Minibinder design against a Halobacteroidaceae flagellar protein

The target is a flagellar protein from Halobacteroidaceae, possibly a single domain of it.

Target sequence: MGLKNCERCGQVFASDRKEICRDCEQEVEENFGKVRDYIYDHGQATIPEVHEETGVSVKEIKQFIREGRLVEYDMDISVECKRCGTDIKSGDYCSDCREELSQGLASKKKKIKQDLEGETKTGKMHTRRRRDK

Starting binder sequence: NNDEEEDRLINELIELIDLIEDEQELAKEYKKQGEPEQYEQAKEFLEEQFAEFEEVQRKLKEVLKQQ

Computed backbone of the complex, before any changes:
Amino acid sequence: MGLKNCERCGQVFASDRKEICRDCEQEVEENFGKVRDYIYDHGQATIPEVHEETGVSVKEIKQFIREGRLVEYDMDISVECKRCGTDIKSGDYCSDCREELSQGLASKKKKIKQDLEGETKTGKMHTRRRRDK
Amino acid sequence: NNDEEEDRLINELIELIDLIEDEQELAKEYKKQGEPEQYEQAKEFLEEQFAEFEEVQRKLKEVLKQQ
């Protein structure tokens, strides 16, 4: 049972497991309801439009979309891929960027590992290096 | 659709690469300065992070196969 600062408002509160206080939890759920209801009533909406009409911050609206909460309701609203900026319905990355990031990260790790192995190979020869995969 | 899990795993790989790159630079400095004990500790840490990277990569491949 510890004291911690709410990640949303900064107030001190008592919790073992929560990252935001009860008041902020209620506000987030109220804001989600406003966003959901507005988009449902209008069928298609832009993030600036939802912000202007509901008063919910752009950051919070984007977070609801990325968390997939609006996908469950088959809503026609999107956020940008954090890498390339294309429209996506949930998450952080589009499918193309997921593939490119996965391949690029694997290649970068492999290159760093190879550089490290090259620094430690002195005076000995290993004939089975080609099977090291 | 496991887009959220895929992105979580990708973000984990990004964090691991940042850690690996930082430790690689430390290892280079330890070798240059002639600090062999610190250099070997950095290499051991890097090997641990490579193994963790491979485990996260394995999980990502499994998630992609479910699609």
């Amino acid at each position: 049972m510890g004291l911690k600062n709410c990640e949303r408002c900064g107030q001190v509160f008592a919790s073992d497991r929560k990252e935001i206080c009860r008041d902020c939890e209620q506000e987030v759920e109220e804001n989600f309801g406003k966003v959901r209801d507005y988009i449902y009533d209008h069928g298609q909406a832009t993030i600036p439009e939802v912000h202007e009409e509901t008063g919910v911050s752009v950051k919070e609206i984007k977070q609801f979309i990325r968390e997939g909460r609006l996908v469950e309701y088959d809503m026609d609203i999107s956020v940008e891929c954090k890498r390339c900026g294309t429209d996506i319905k949930s998450g952080d990355y589009c499918s193309d960027c997921r593939e490119e990031l996965s391949q690029g990260l694997a290649s970068k790790k492999k290159k760093i590992k190879q550089d490290l192995e090259g620094e430690t190979k002195t005076g000995k020869m290993h004939t089975r290096r080609r099977r090291d995969k | 659709n496991n887009d959220e899990e895929e992105d979580r795993l990708i973000n984990e790989l990004i964090e691991l690469i940042d850690l690996i790159e930082d430790e690689q630079e430390l290892a280079k400095e330890y070798k240059k300065q002639g600090e062999p004990e610190q250099y070997e500790q950095a290499k051991e840490f890097l090997e641990e992070q490579f193994a963790e990277f491979e485990e996260v990569q394995r999980k990502l491949k499994e998630v992609l196969k479910q699609q």

All structures and outcomes here are computed predictions, untested by experiment.

The first design, p.Phe50Lys+p.Glu54Trp in binder helix 2, underperforms the starting sequence in silico by a wide margin. Originally, Phe50 rests against target Lys109, Ile112 and Lys113, and Glu54 forms salt bridges with both lysines. The variant cannot be placed reliably. Adding a positive charge and removing a negative one probably suits this basic patch poorly.

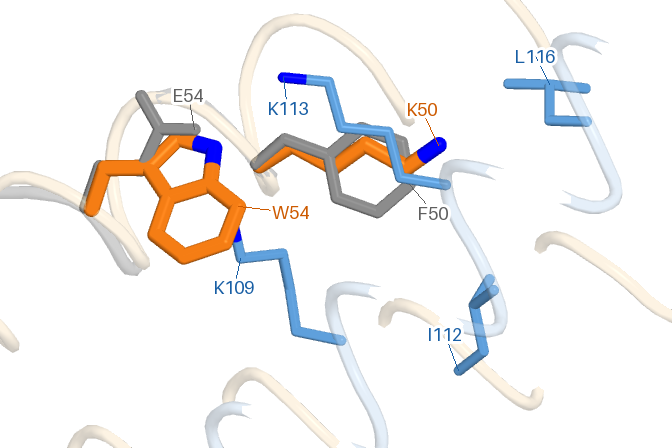
The p.Phe50Lys+p.Glu54Trp variant is overlaid on the earlier pose by target Lys109, Ile112 and Lys113, with old side chains gray, new ones orange and target residues blue. The close-ups each come from a single predicted structure, whose polar contacts are dashed; the text goes by what most predictions agree on, which may be fewer bonds.

With p.Asn11Asp+p.Ile17Leu in helix 1, the design underperforms badly. In the parent sequence, Asn11 hydrogen bonds to Asp92 and Tyr93 in a target loop, while Ile17 lies against target Leu105, Lys108 and Lys109. The new pose is uncertain. Aspartate loses the amide's hydrogen bond donor and may repel Asp92, but this pair alone cannot assign blame.

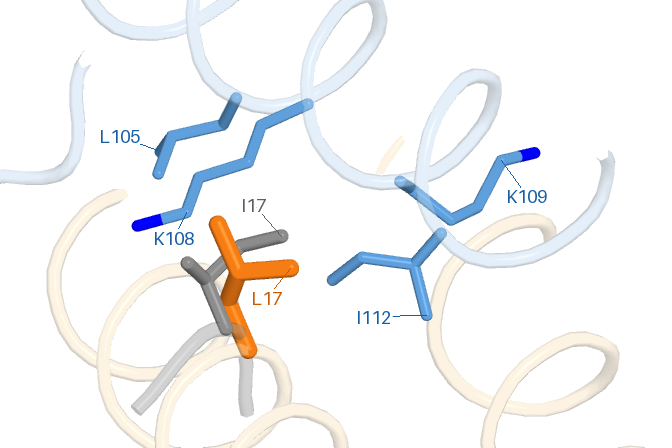
Mutation p.Ile17Leu is shown with target Leu105, Lys108, Lys109 and Ile112.

The helix 2 mutation p.Tyr39Phe performs on a par with the parent sequence and is not kept. Removing the hydroxyl removes a hydrogen bond to target Glu119, and the ring only grazes Leu116, Glu119 and Thr120. Binder Lys31 gains side contact with Glu119. The tyrosine's bond appears dispensable.

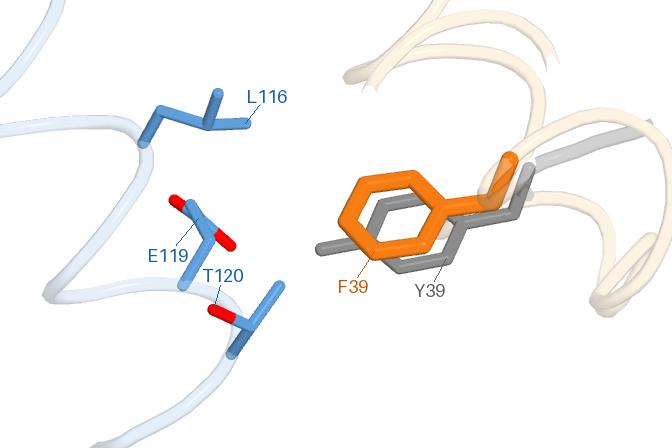
Mutation p.Tyr39Phe is shown with target Leu116, Glu119 and Thr120.

Next, p.Glu6Asp+p.Ile17Tyr in helix 1 underperforms, with no dependable pose. Glu6 originally lies along target Arg98 and pairs with its charge. Aspartate has less reach, and tyrosine may be too bulky for the place Ile17 fills beside target Leu105. Either could be responsible.

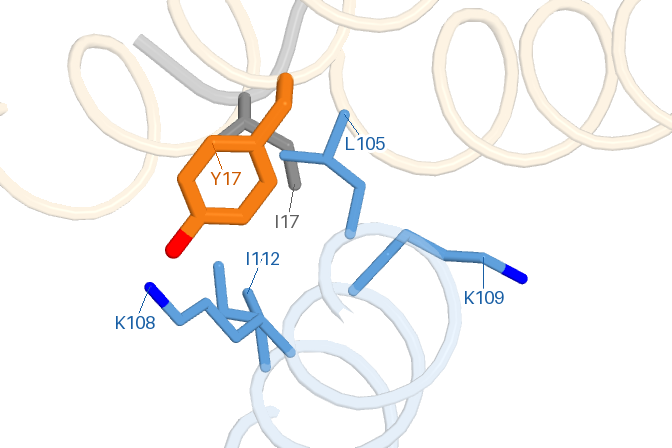
Mutation p.Ile17Tyr is shown with target Leu105, Lys108 and Lys109.

On its own, p.Asp7Ile in helix 1 underperforms severely. Asp7 nestles against the target loop from Gly91 to Tyr93, hydrogen bonds to the Asp92 backbone and forms a salt bridge with Arg98. Isoleucine's side chain can make neither bond, and the placement becomes unreliable. Those polar links seem to outweigh any repulsion between Asp7 and the nearby Asp92 side chain.

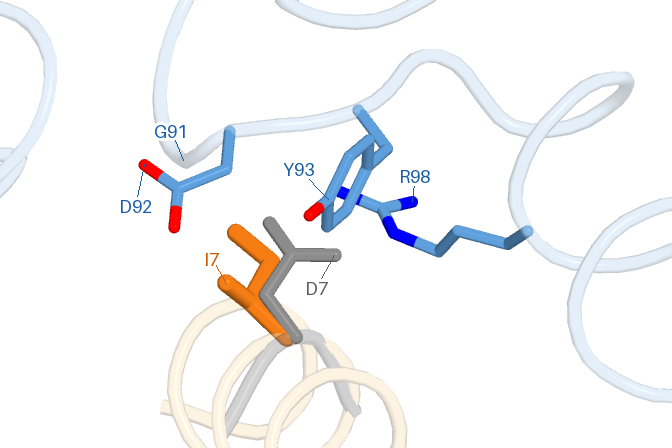
The p.Asp7Ile variant is overlaid on the earlier pose by target Gly91, Asp92, Tyr93 and Arg98.

The helix 1 pair p.Asp3Gln+p.Ile10Tyr also underperforms by a large margin. In the parent sequence, Asp3 forms a salt bridge with target Arg98, and Ile10 sits among Tyr93, Arg98 and Leu101. No clear pose emerges, perhaps because glutamine lacks the charge, because tyrosine crowds the site, or both.

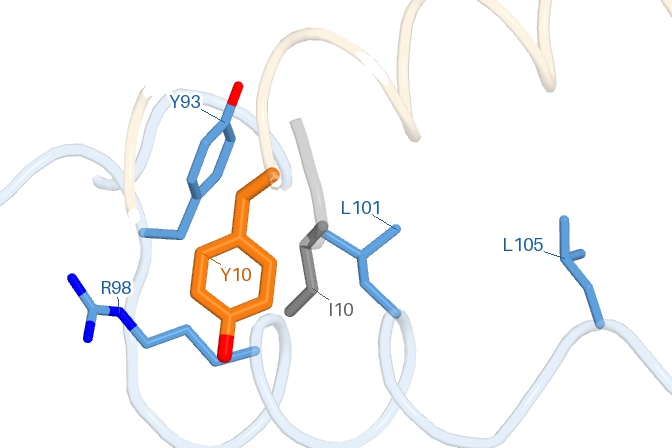
Mutation p.Ile10Tyr is shown with target Tyr93, Arg98, Leu101 and Leu105.

A design carrying p.Asp3Ala+p.Ile20Thr in helix 1 underperforms heavily and has no settled position on the target. Alanine gives up the charge pairing with target Arg98, while threonine offers target Ile112 less nonpolar surface than Ile20 does. Their effects cannot be separated.

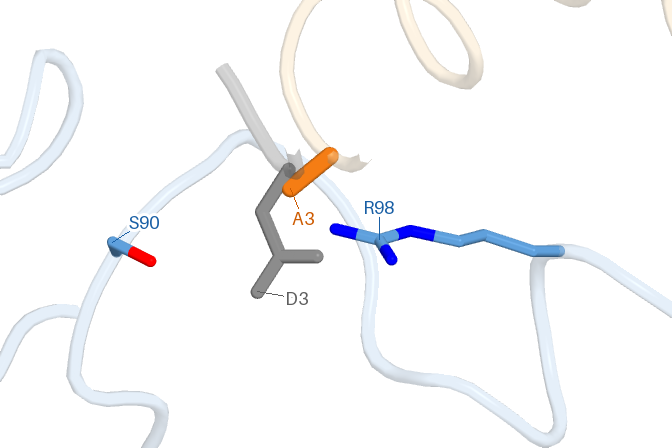
Mutation p.Asp3Ala is shown with target Ser90 and Arg98.

Near the start of helix 1, p.Glu4Val outperforms the parent sequence in silico. Glu4 only brushes target Glu67, whereas valine settles against it. The pose shifts, and binder Asp7 gains a hydrogen bond to the backbone of target Tyr93. Removing an acid next to another acid plausibly lets this end sit closer. This design becomes the parent sequence.

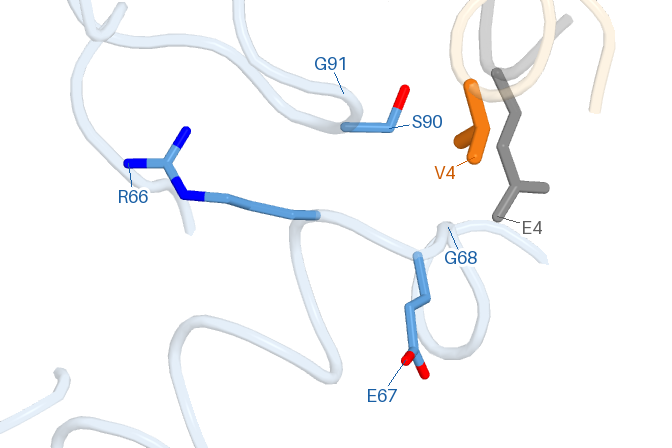
Mutation p.Glu4Val is shown with target Arg66, Glu67, Gly68, Ser90 and Gly91.

Further along helix 1, the charge reversal p.Glu21Lys underperforms the new parent sequence. Glu21 forms a salt bridge with target Lys108, but lysine contacts Ile112 instead. Binder Tyr39 loses its hydrogen bond to target Glu119, while binder Lys31 gains one to that residue's backbone. The lost charge pair is a likely cause.

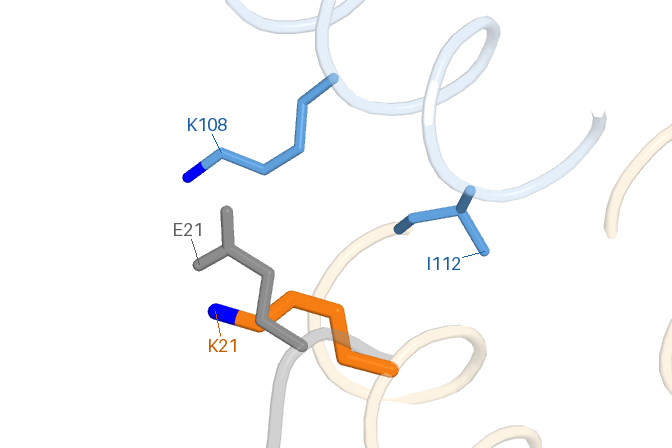
Mutation p.Glu21Lys is shown with target Lys108 and Ile112.

Combining p.Glu21Pro+p.Phe50Tyr gives a design that underperforms sharply, its pose unresolved. Proline cannot pair with target Lys108 and tends to disrupt helices. On helix 2, tyrosine adds a hydroxyl to the ring lying against target Lys109, Ile112 and Lys113. Proline is the likelier culprit on chemical grounds only.

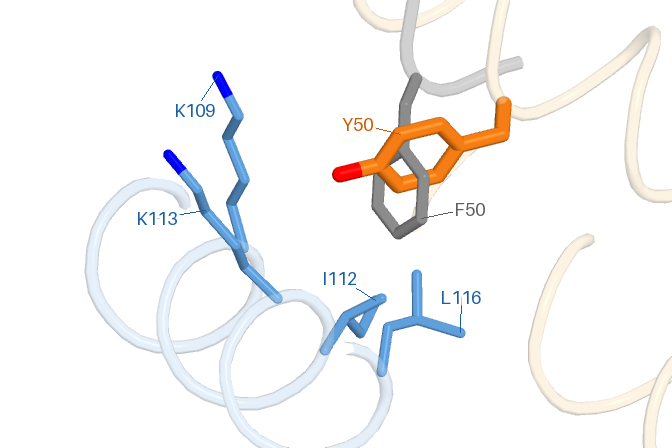
Mutation p.Phe50Tyr is shown with target Lys109, Ile112, Lys113 and Leu116.

The single mutation p.Glu21Tyr greatly underperforms. Like lysine, tyrosine trades the salt bridge to target Lys108 for contact with Ile112. Binder Asn11 also stops resting against target Tyr93, and binder Tyr39 loses its bond to Glu119. Nonpolar contact apparently cannot replace the charge pair, and the effects reach distant parts of the interface.

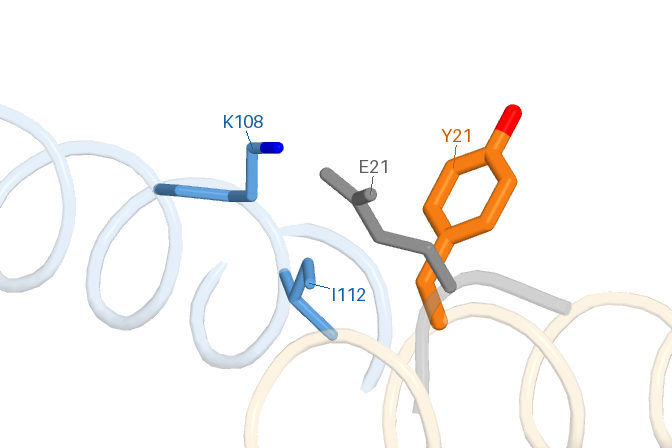
Mutation p.Glu21Tyr is shown with target Lys108 and Ile112.

Spanning both helices, p.Ile20Lys+p.Phe53Trp underperforms by a long way. In the parent sequence, Ile20 meets target Ile112 and Phe53 leans on Leu105 and Lys109. The variant's contacts cannot be trusted. A charge at a nonpolar site or an oversized ring could each disturb the fit.

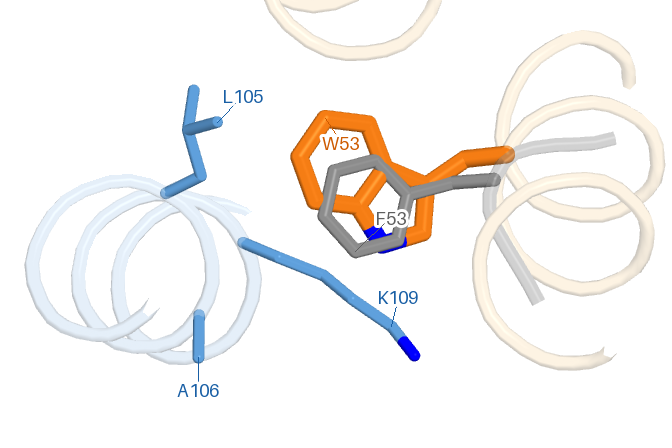
Mutation p.Phe53Trp is shown with target Leu105, Ala106 and Lys109.

The design with p.Leu13Phe+p.Glu21Val in helix 1 underperforms drastically and yields no reliable pose. Leu13 originally just skims target Leu105, and the effect of a ring there is unclear. Valine removes the salt bridge to target Lys108, a loss shared by every replacement of Glu21 so far.

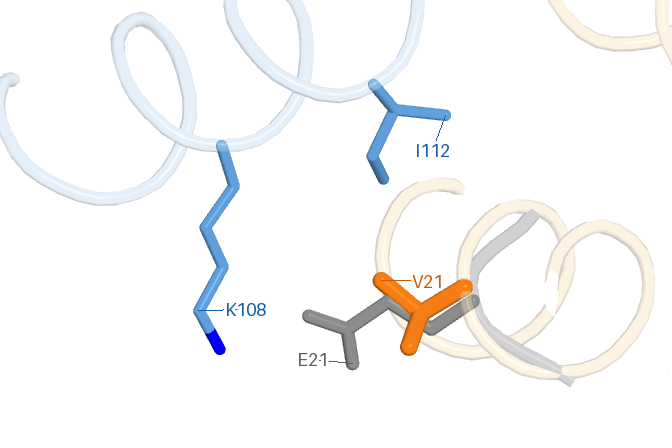
The p.Leu13Phe+p.Glu21Val variant is overlaid on the earlier pose at position 21, by target Lys108 and Ile112.

For p.Asn1Gln+p.Leu13Lys, the result is again heavy underperformance with an uncertain pose. Asn1, at the binder's tip, lightly meets target Gly68 and Ser90, and Leu13 in helix 1 has only faint contact with Leu105. Such weak contacts do not explain the drop, though lysine might disturb the binder's own hydrophobic core.

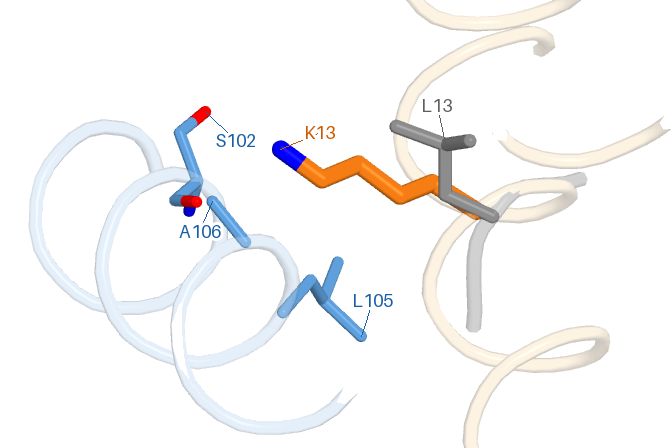
The p.Asn1Gln+p.Leu13Lys variant is overlaid on the earlier pose at position 13, by target Ser102, Leu105 and Ala106.

Taken alone, p.Ile17Leu in helix 1 roughly matches the parent sequence and is not adopted. Leucine keeps the same contacts with target Leu105, Lys108 and Lys109, so either aliphatic shape seems to fit. This points to p.Asn11Asp as the damaging half of the earlier pair, although that design lacked Val4.

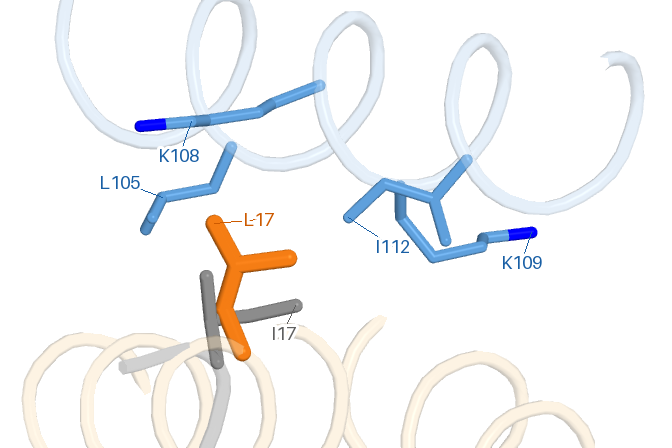
Mutation p.Ile17Leu is shown with target Leu105, Lys108, Lys109 and Ile112.

Nearby, p.Ile20Arg underperforms. Arginine still reaches target Ile112, but binder Ile17 loses contact with Leu105 and Lys109, and binder Gln24 with Ile112. In exchange, binder Leu13 meets target Leu105 and binder Gln57 hydrogen bonds to Lys109. A long, charged side chain seems to unsettle the packing that isoleucine supports.

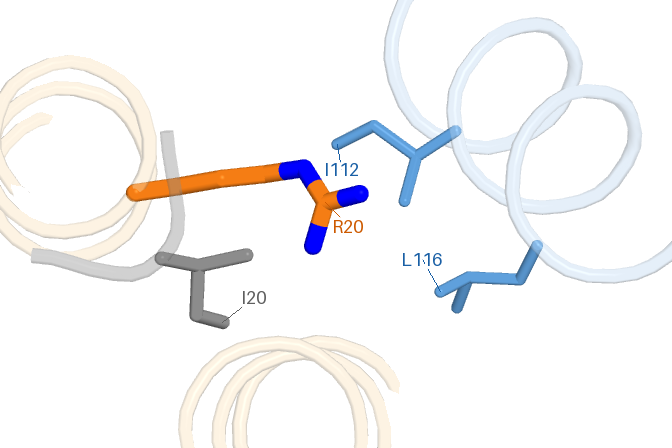
Mutation p.Ile20Arg is shown with target Ile112 and Leu116.

With p.Glu6Met+p.Gln33Arg in helix 1, the design outperforms the parent sequence in silico, and both mutations are kept. Methionine gives up the salt bridge to target Arg98 but still lies along its side chain, while binder Asp3 and Asp7 continue to pair with its charge. Position 33 has no consistent target contact as either glutamine or arginine. The contacts do not show which mutation provides the gain.

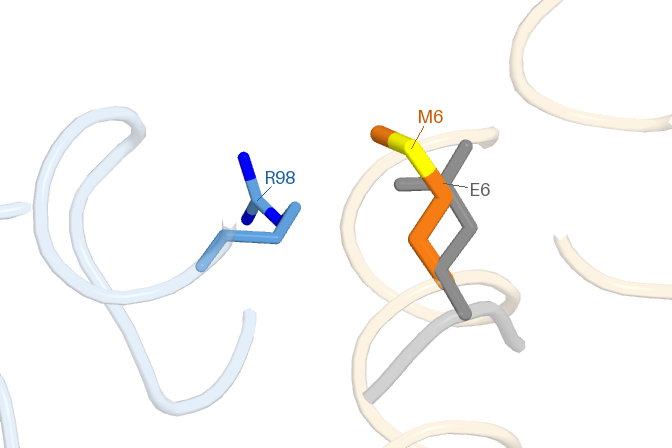
Mutation p.Glu6Met is shown with target Arg98.

The best design overall carries p.Glu4Val+p.Glu6Met+p.Gln33Arg. It far outperforms the starting sequence in silico, and its interface is predicted with confidence.

Final binder sequence: NNDVEMDRLINELIELIDLIEDEQELAKEYKKRGEPEQYEQAKEFLEEQFAEFEEVQRKLKEVLKQQ

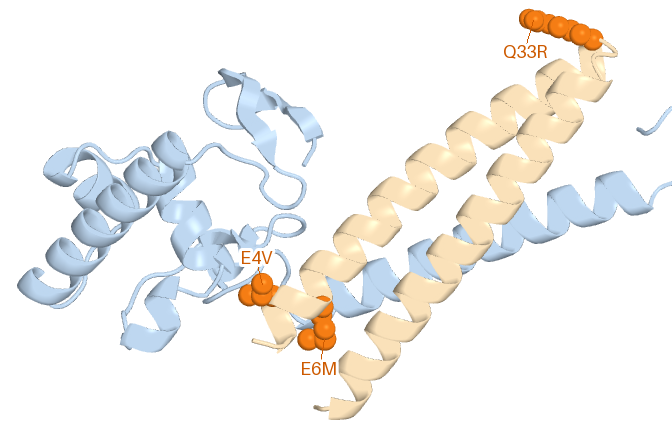
The final complex shows the target in pale blue, the binder in pale orange and side chains that differ from the start as orange spheres.

Around the target's Ser90 to Tyr93 loop and Arg98, the predictions favor aspartate at binder position 7 and probably an amide at 11. Position 4 does better with valine than with an acid facing target Glu67. Position 6 can do without its charge, with methionine in the best design. Asp3 and Ile10 look worth keeping, though both were changed only in pairs.

Along the target helix from Leu101 to Leu116, the predictions favor nonpolar contacts flanked by acids. Binder Ile10, Ile14, isoleucine or leucine at 17, and Ile20 provide aliphatic surface, joined by Leu46, Phe50 and Phe53 from helix 2. Glu21 pairs with target Lys108, and Glu54 with Lys109 and Lys113, although the evidence for the helix 2 residues comes only from paired mutations or modelled contacts. The hydroxyl of binder Tyr39 appears optional. The clearest things to avoid are replacing the acids at 7 or 21, putting a positive charge at 20 and, less certainly, crowding the aliphatic sites with large rings.